Researcher: The target is dihydrofolate reductase from Lactobacillaceae: MTKIKMVWAEDRQHAIGKDGGIPWHMPDDLKLFRDETVNTLMIMGRPTWVSIGRPLPKRTTVVMTRQEDWTPSYPEVKVIHSIEEAKNLIAKEERDITIAGGAAVYREFMPYSTDLIITRVDGVIDGDTFVDEVDLTQFQLKSSEPHAKDDNHDYAFVVERYERI

The starting minibinder is: MPEREAFVEQLRQQGEPLTDEQILQRALKFLVLFDPDFPDAFLEAFNQLFPEIREGRSGGLEERIERIFDEYLDEYRRRNQ

In silico complex, binder last:
Amino acid sequence: MTKIKMVWAEDRQHAIGKDGGIPWHMPDDLKLFRDETVNTLMIMGRPTWVSIGRPLPKRTTVVMTRQEDWTPSYPEVKVIHSIEEAKNLIAKEERDITIAGGAAVYREFMPYSTDLIITRVDGVIDGDTFVDEVDLTQFQLKSSEPHAKDDNHDYAFVVERYERI
Amino acid sequence: MPEREAFVEQLRQQGEPLTDEQILQRALKFLVLFDPDFPDAFLEAFNQLFPEIREGRSGGLEERIERIFDEYLDEYRRRNQ
């Protein structure tokens, strides 16, 4: 069964960003995002695409935008304009799907998600971008992996993995 | 292949200028996400810049980042020959 995986990191108040960027230095979480998205169809909004800046190897990039006439500089990047178009792509896809943000895209895909990979950052950041609190009664916690704060990480964090019941 | 022009564009933004820390985070994000085999030595080189920036020692930051990128690109090319 193909998985639709939601992947993000949030602070204790559900902040995921500040000023169009990630408001912490936590390279192990960046590696996690990379490793979870390799060999998947990645779906993201335009701000996330601009933040990444180019297609990533060993992944297929899909940008969802309401702008009908927007095209990326890279012909291999797929553009869709609705959840209905996303469902059509997902139905044809043999690889797992990753939802890479931002907040609006996470919200729109949440009803269809099979798996959540959520990094719980042990702090409160002065953020300006938030995800909705997830109704976890529809998911089973499968693993919880703590990562200590160290010289290379601004915060301790826990990677939690959920599967839809 | 990581492209120098695409990398340099990640260090820039229209509107409000990026802080030094934002520049460094964008550079690291670009490389780590691009290369599933990104070498730990280059990750450590970037990690060492964060305390310097936070202590106000960010002179020539973009040039230092570009130097790390150029050394990484040489290593990437050797891996993919």
């Amino acid at each position: 069964m193909t998985k639709i995986k939601m992947v993000w990191a949030e602070d204790r108040q559900h902040a995921i960003g500040k000023d169009g960027g990630i408001p912490w230095h936590m390279p192990d979480d960046l590696k996690l995002f990379r490793d979870e998205t390799v060999n998947t169809l990645m779906i993201m909004g335009r701000p996330t695409w601009v933040s990444i800046g180019r297609p990533l190897p060993k992944r297929t990039t899909v940008v969802m935008t309401r702008q009908e006439d927007w095209t990326p500089s890279y012909p291999e990047v797929k553009v869709i304009h609705s959840i209905e178009e996303a469902k059509n792509l997902i139905a044809k896809e043999e690889r797992d799907i990753t939802i890479a943000g931002g907040a609006a895209v996470y919200r729109e895909f949440m009803p269809y998600s099979t798996d959540l990979i959520i990094t719980r950052v042990d702090g409160v950041i002065d953020g300006d971008t938030f995800v909705d609190e997830v109704d976890l009664t529809q998911f089973q916690l499968k693993s919880s992996e703590p990562h200590a704060k160290d010289d290379n990480h601004d915060y301790a964090f826990v990677v939690e993995r959920y599967e839809r019941i | 292949m990581p492209e120098r022009e695409a990398f340099v564009e990640q260090l820039r933004q229209q509107g409000e200028p990026l802080t030094d820390e934002q520049i460094l985070q964008r550079a690291l994000k670009f490389l780590v996400l691009f290369d599933p085999d990104f070498p730990d030595a280059f990750l450590e080189a970037f990690n060492q810049l964060f305390p310097e920036i936070r202590e106000g020692r960010s002179g020539g930051l973009e040039e230092r980042i570009e130097r790390i990128f150029d050394e990484y690109l040489d290593e990437y090319r050797r891996r993919n020959q």

Where does it sit?

Modeller: Its second helix lies against the target's Leu30, Phe33, Leu56 and Pro57, bordered by the basic Lys31, Arg34, Arg54 and Arg59. Its third helix passes the target's His25 and Pro27 towards Asn152 and Asp154. Every structure and change in binding here is predicted, not measured.

Researcher: The first round makes V32M and R54L in the binder. Val32 rests on the target's Leu30 and Lys31, and the binder's Arg54 forms a salt bridge with target Asp154. How would this fare?

Modeller: Likely worse than the starting design, which remains the parent, our best so far. Met32 keeps valine's partners, but Leu54 has no stable contact. Losing the charge pair may outweigh some new packing elsewhere.

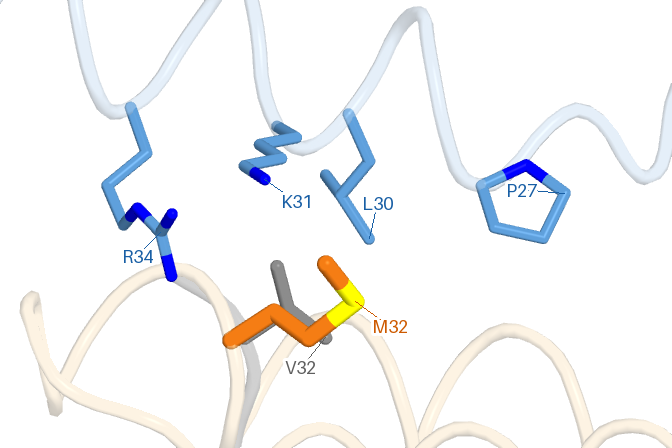
V32M beside target Leu30 and Lys31, with the old side chain gray, the new one orange and target residues blue. Only one of the repeated predictions is pictured each time, with dashes for its possible hydrogen bonds; the description keeps to bonds found in a majority of the models.

Researcher: Next come Q10H, N47K and F50L. Gln10 grazes the target around Ile52, Asn47 hydrogen-bonds to target His25 and meets Asn152, and Phe50 lies against His25. Harmful or helpful?

Modeller: Harmful, by prediction. Lys47 gains a salt bridge to target Asp28 and Leu50 still reaches His25, but His10 loses touch. The hydrogen bond to His25 also goes, a possible cost.

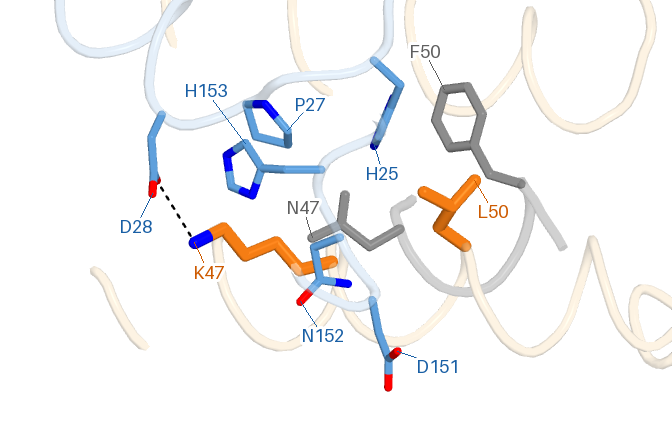
N47K and F50L near target His25, Asp28 and Asn152.

Researcher: With Q22M, D35Y and P36Q, which way does binding move? Gln22 and Asp35 brush target Asp19 and Arg34 respectively, while Pro36 sits against target Val38.

Modeller: Sharply downward in the prediction, with no reliable placement of the binder. Proline restricts the backbone, so replacing it could loosen the loop after the second helix.

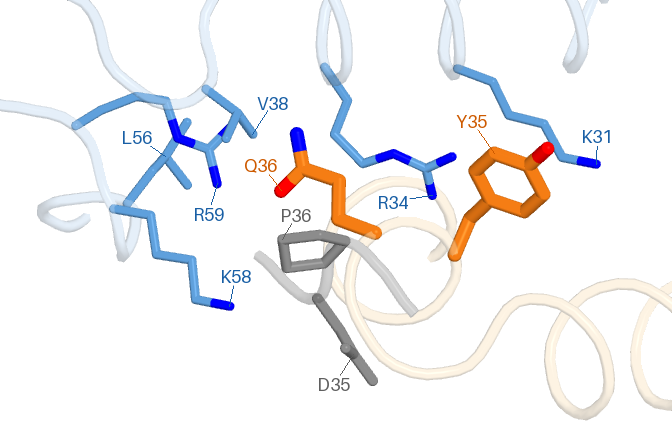
P36Q and D35Y laid onto the parent's pose, near target Arg34 and Val38.

Researcher: Do Q25D and N47R improve affinity? Gln25 skims target Ile22, Trp24 and His25, and Asn47 bonds to His25.

Modeller: No, predicted affinity drops. Asp25 stays marginal, while Arg47 hydrogen-bonds to the target's His25, Asn152 and Asp151 backbone. However, binder Lys29 trades its bond to target Ser51 for one to Ile22, and Val32 leaves Lys31. Those shifts may offset the gains.

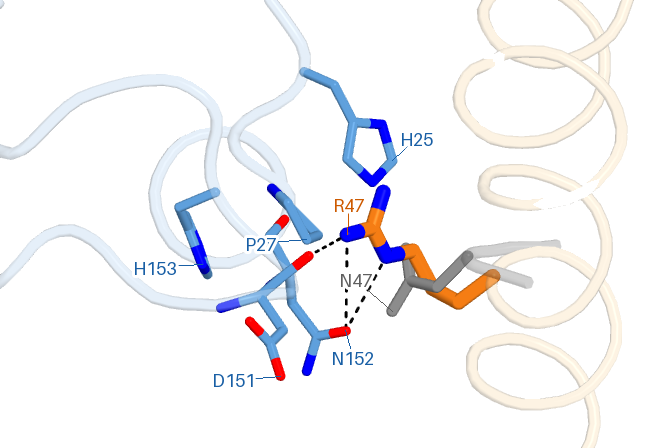
N47R beside target His25, Asp151 and Asn152.

Researcher: Now Q10N, L28E and L31E. Gln10 is near target Ile52, Leu28 lightly touches target His25 and Leu30, and Leu31 has no lasting contact. True or false: this variant binds less tightly?

Modeller: True, it is predicted to bind far less tightly, and its position is uncertain. Charges replacing two leucines may disturb the helix's hydrophobic packing, including within the binder.

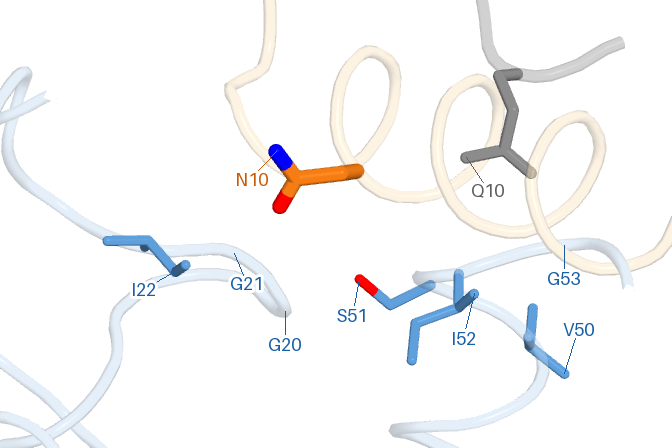
Q10N laid onto the parent's pose, near target Ser51, Ile52 and Gly53.

Researcher: Take L33I and P51K. Leu33 nestles among target Leu30, Phe33, Arg34 and Leu56, with a backbone hydrogen bond to Arg59. Pro51 makes no steady contact. Does the binder become less sticky?

Modeller: No, it is predicted to be stickier, so this becomes the parent. Ile33 keeps Phe33, Leu56 and Arg59, and binder Phe34 gains contacts with the latter two. Lys51 finds no stable partner, but removing a proline may steady the third helix. Neither mutation can be credited alone.

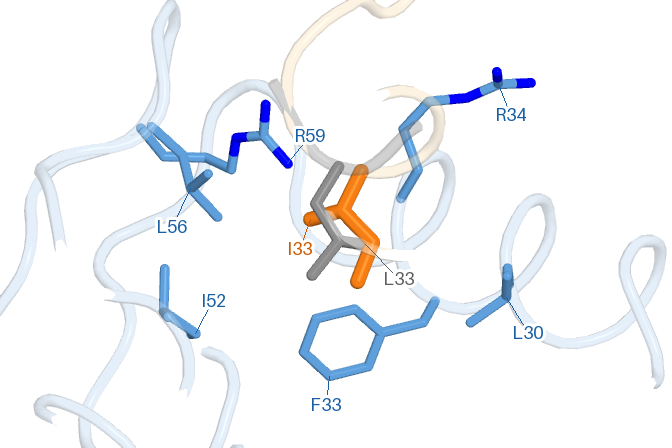
L33I among target Leu30, Phe33, Leu56 and Arg59.

Researcher: In this parent, Gln10 hydrogen-bonds to target Arg54 and Leu28 packs against target Leu30. How would Q10M with L28N fare?

Modeller: Likely far worse, and no dependable pose emerges. Methionine cannot replace that hydrogen bond, and asparagine is a poor partner for leucine, so either could contribute.

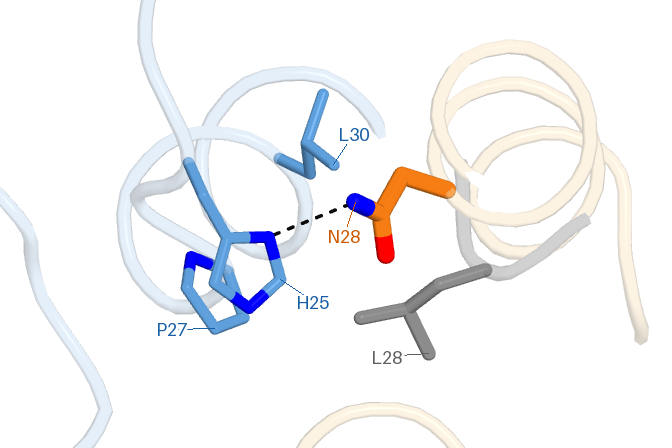
L28N near target His25, Pro27 and Leu30.

Researcher: Are P2K, L28Y and K29R harmful or helpful? Pro2 leans on target Arg54, Leu28 on Leu30, and Lys29 on Ile22 and Leu30.

Modeller: Very harmful, according to the prediction. Tyr28 adds target His25 and Pro27, and Arg29 bonds to the backbone of Ile22 and Trp24. Lys2 loses its contact, and Val32 slips off Lys31. The larger side chains may shift the helix, but the contacts do not explain so large a fall.

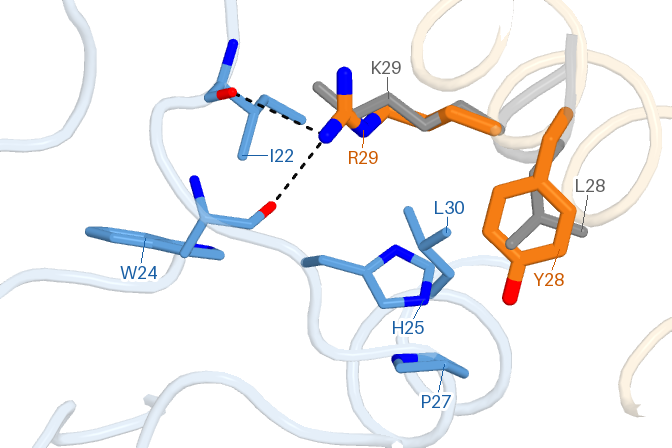
K29R and L28Y beside target Ile22, Trp24, Pro27 and Leu30.

Researcher: Which direction for P36H and F38Y? Pro36 meets target Val38, and Phe38 just reaches target Arg34.

Modeller: Predicted binding deteriorates steeply, with no trustworthy pose. Both Pro36 replacements so far accompany this result, suggesting that the loop's shape matters, although neither comes alone.

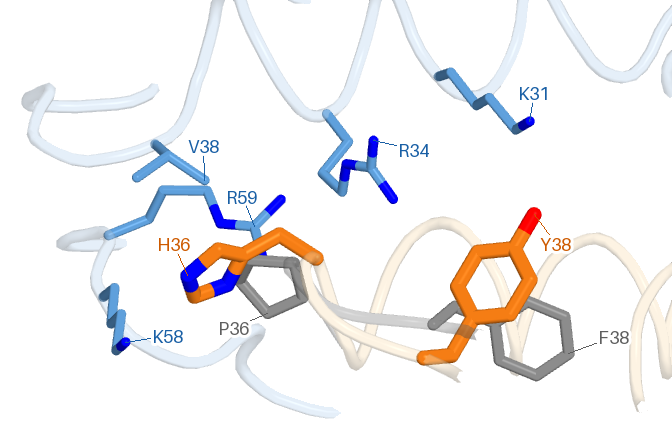
P36H and F38Y near target Arg34 and Val38.

Researcher: Do P2G, Q25M and D35F improve affinity? Pro2 contacts target Arg54, while Gln25 skirts Trp24 and its neighbours and Asp35 skirts Arg34.

Modeller: No, computed affinity falls a long way. Met25 settles on Trp24, Phe35 stays peripheral and Gly2 loses contact. Despite gains elsewhere, binder Phe30 leaves target Arg54 and Phe34 loses its backbone bond to Arg59, perhaps loosening that side of the interface.

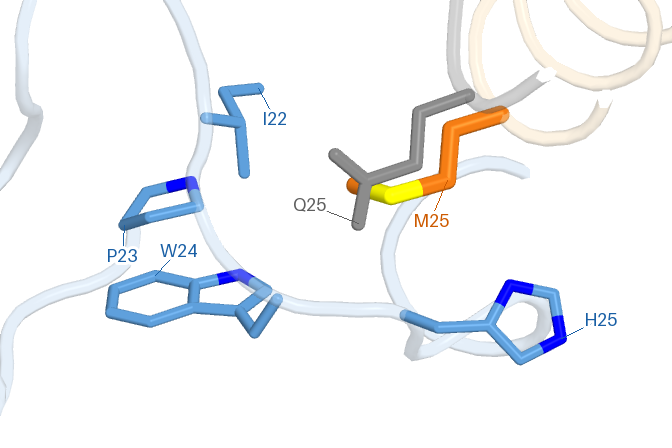
Q25M beside target Ile22, Trp24 and His25.

Researcher: Next, I33L restores the original leucine, alongside L43I. Ile33 touches target Phe33, Leu56 and Arg59, and Leu43 covers target Pro27. True or false: binding is less tight?

Modeller: False; predicted binding is tighter, and both mutations carry forward. Leu33 regains target Arg34, Ile43 reaches Lys31 as well as Pro27, and binder Gln10 bonds to the Val50 backbone, though Pro2 and Phe34 shed contacts. Since improvement accompanies both directions of the swap at 33, the partner mutations may matter more.

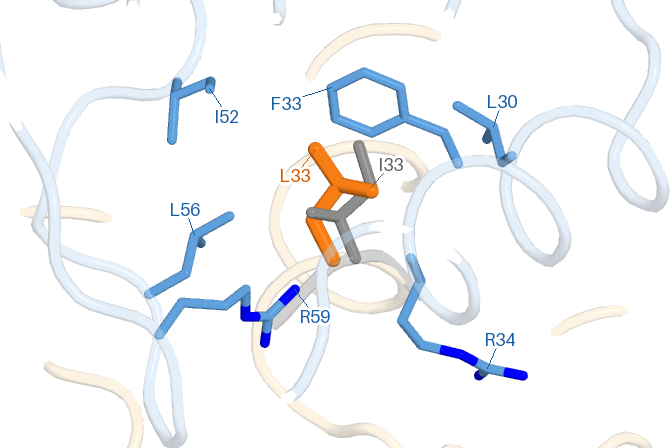
I33L among target Phe33, Arg34, Leu56 and Arg59.

Researcher: With F30Y and N47D, is the binder less sticky? Phe30 lies along target Arg54, and Asn47 engages His25 and Asn152.

Modeller: Yes, less sticky in the prediction. Tyr30 adds a hydrogen bond to Arg54 and Asp47 bonds to both His25 and Asn152, while Gln10 loses Val50. New polar bonds may not repay the cost of shedding water, but the contacts leave the cause unclear.

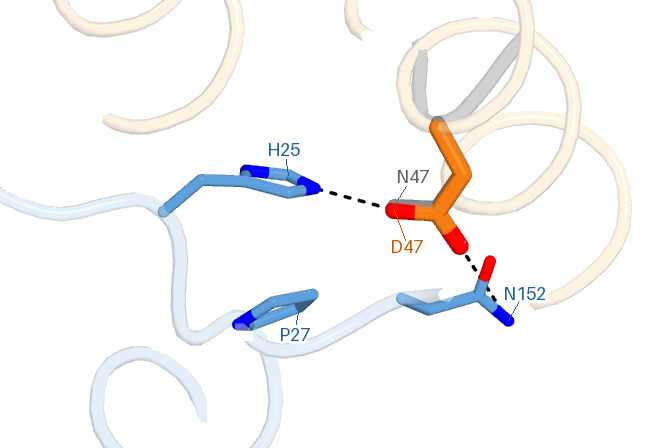
N47D near target His25, Pro27 and Asn152.

Researcher: How would A6Q and F7M fare? Ala6 scarcely reaches target Tyr74, and Phe7 has no consistent target contact.

Modeller: Likely much worse than the parent. Gln6 grazes target Arg54, Met7 remains out of contact, and binder Phe34 loses its packing against that arginine. So little change hardly explains the result; Phe7 may support the binder's own fold.

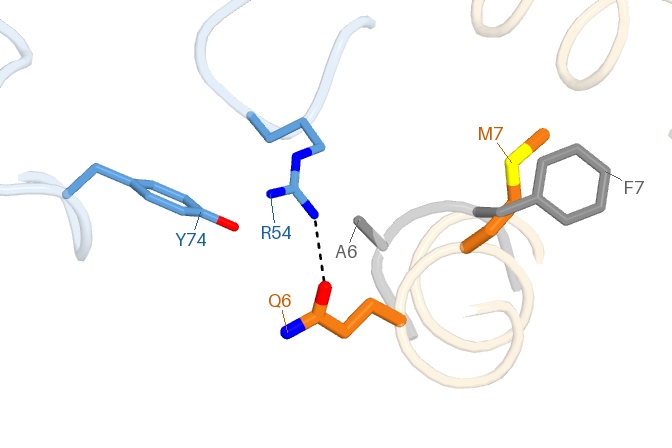
A6Q and F7M near target Arg54 and Tyr74.

Researcher: Are D40E, I43V and F50Q harmful or helpful? Asp40 forms a salt bridge with target Lys31, Ile43 touches Pro27 and Lys31, and Phe50 rests on His25.

Modeller: Helpful, by prediction, giving a new parent. All three keep their partners, and binder Gln25 now packs against and hydrogen-bonds to target His25, although Pro36 loses a backbone bond to Arg34. Less bulk at 43 and 50 and a longer acid at 40 may together seat the helices better.

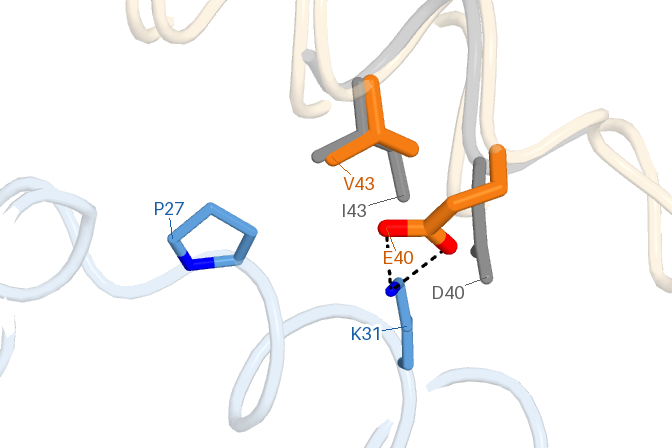
I43V and D40E beside target Pro27 and Lys31.

Researcher: Which way does binding go with E16K and Q25R? Glu16 has no steady partner, and Gln25 holds target His25.

Modeller: Downward, in the model. Lys16 forms a salt bridge with target Asp19, but Arg25 moves to Pro23 and Trp24. Giving up His25 plausibly costs more than the bridge returns.

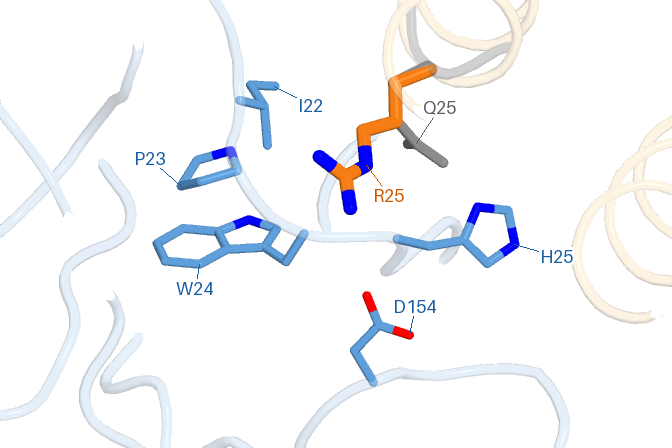
Q25R near target Pro23, Trp24 and His25.

Researcher: Which design is best overall?

Modeller: The parent carrying D40E, L43V, F50Q and P51K relative to the start. It is predicted to bind far better than the starting design, with a confidently modelled interface: MPEREAFVEQLRQQGEPLTDEQILQRALKFLVLFDPDFPEAFVEAFNQLQKEIREGRSGGLEERIERIFDEYLDEYRRRNQ

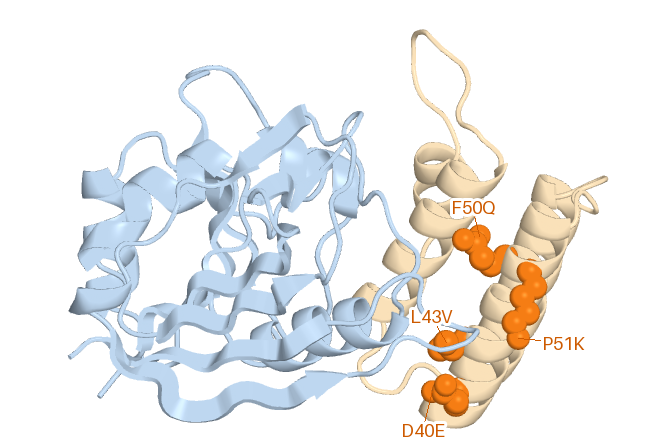
The final complex, with the target pale blue, the binder pale orange and side chains that differ from the start as orange spheres.

Researcher: What does this target want from a binder?

Modeller: The predictions favor a hydrophobic second helix: binder Leu28 and Val32 against target Leu30, leucine or isoleucine at 33 against Phe33 and Leu56, and Phe30 and Phe34 along target Arg54. Binder Lys29 packs on Ile22 and bonds to Ser51, and Pro36 meets Val38.

Around target His25 they favor neutral amides: Gln25, Asn47 and Gln50. A compact branched residue at 43 suits target Pro27. Complementary charges complete the interface, with binder Glu40 pairing with Lys31, Glu3 with target Arg54, and binder Arg54 with Asp154. In the final model, binder Lys51 also reaches Asp151 and Asn152.

They argue against replacing Gln10, Gln25, Leu28 or Pro36, putting a charge at 47, or assuming that residues away from the target are free to change. Every round combines mutations, so these preferences are inferences, and an extra hydrogen bond or salt bridge repeatedly fails to bring better predicted binding.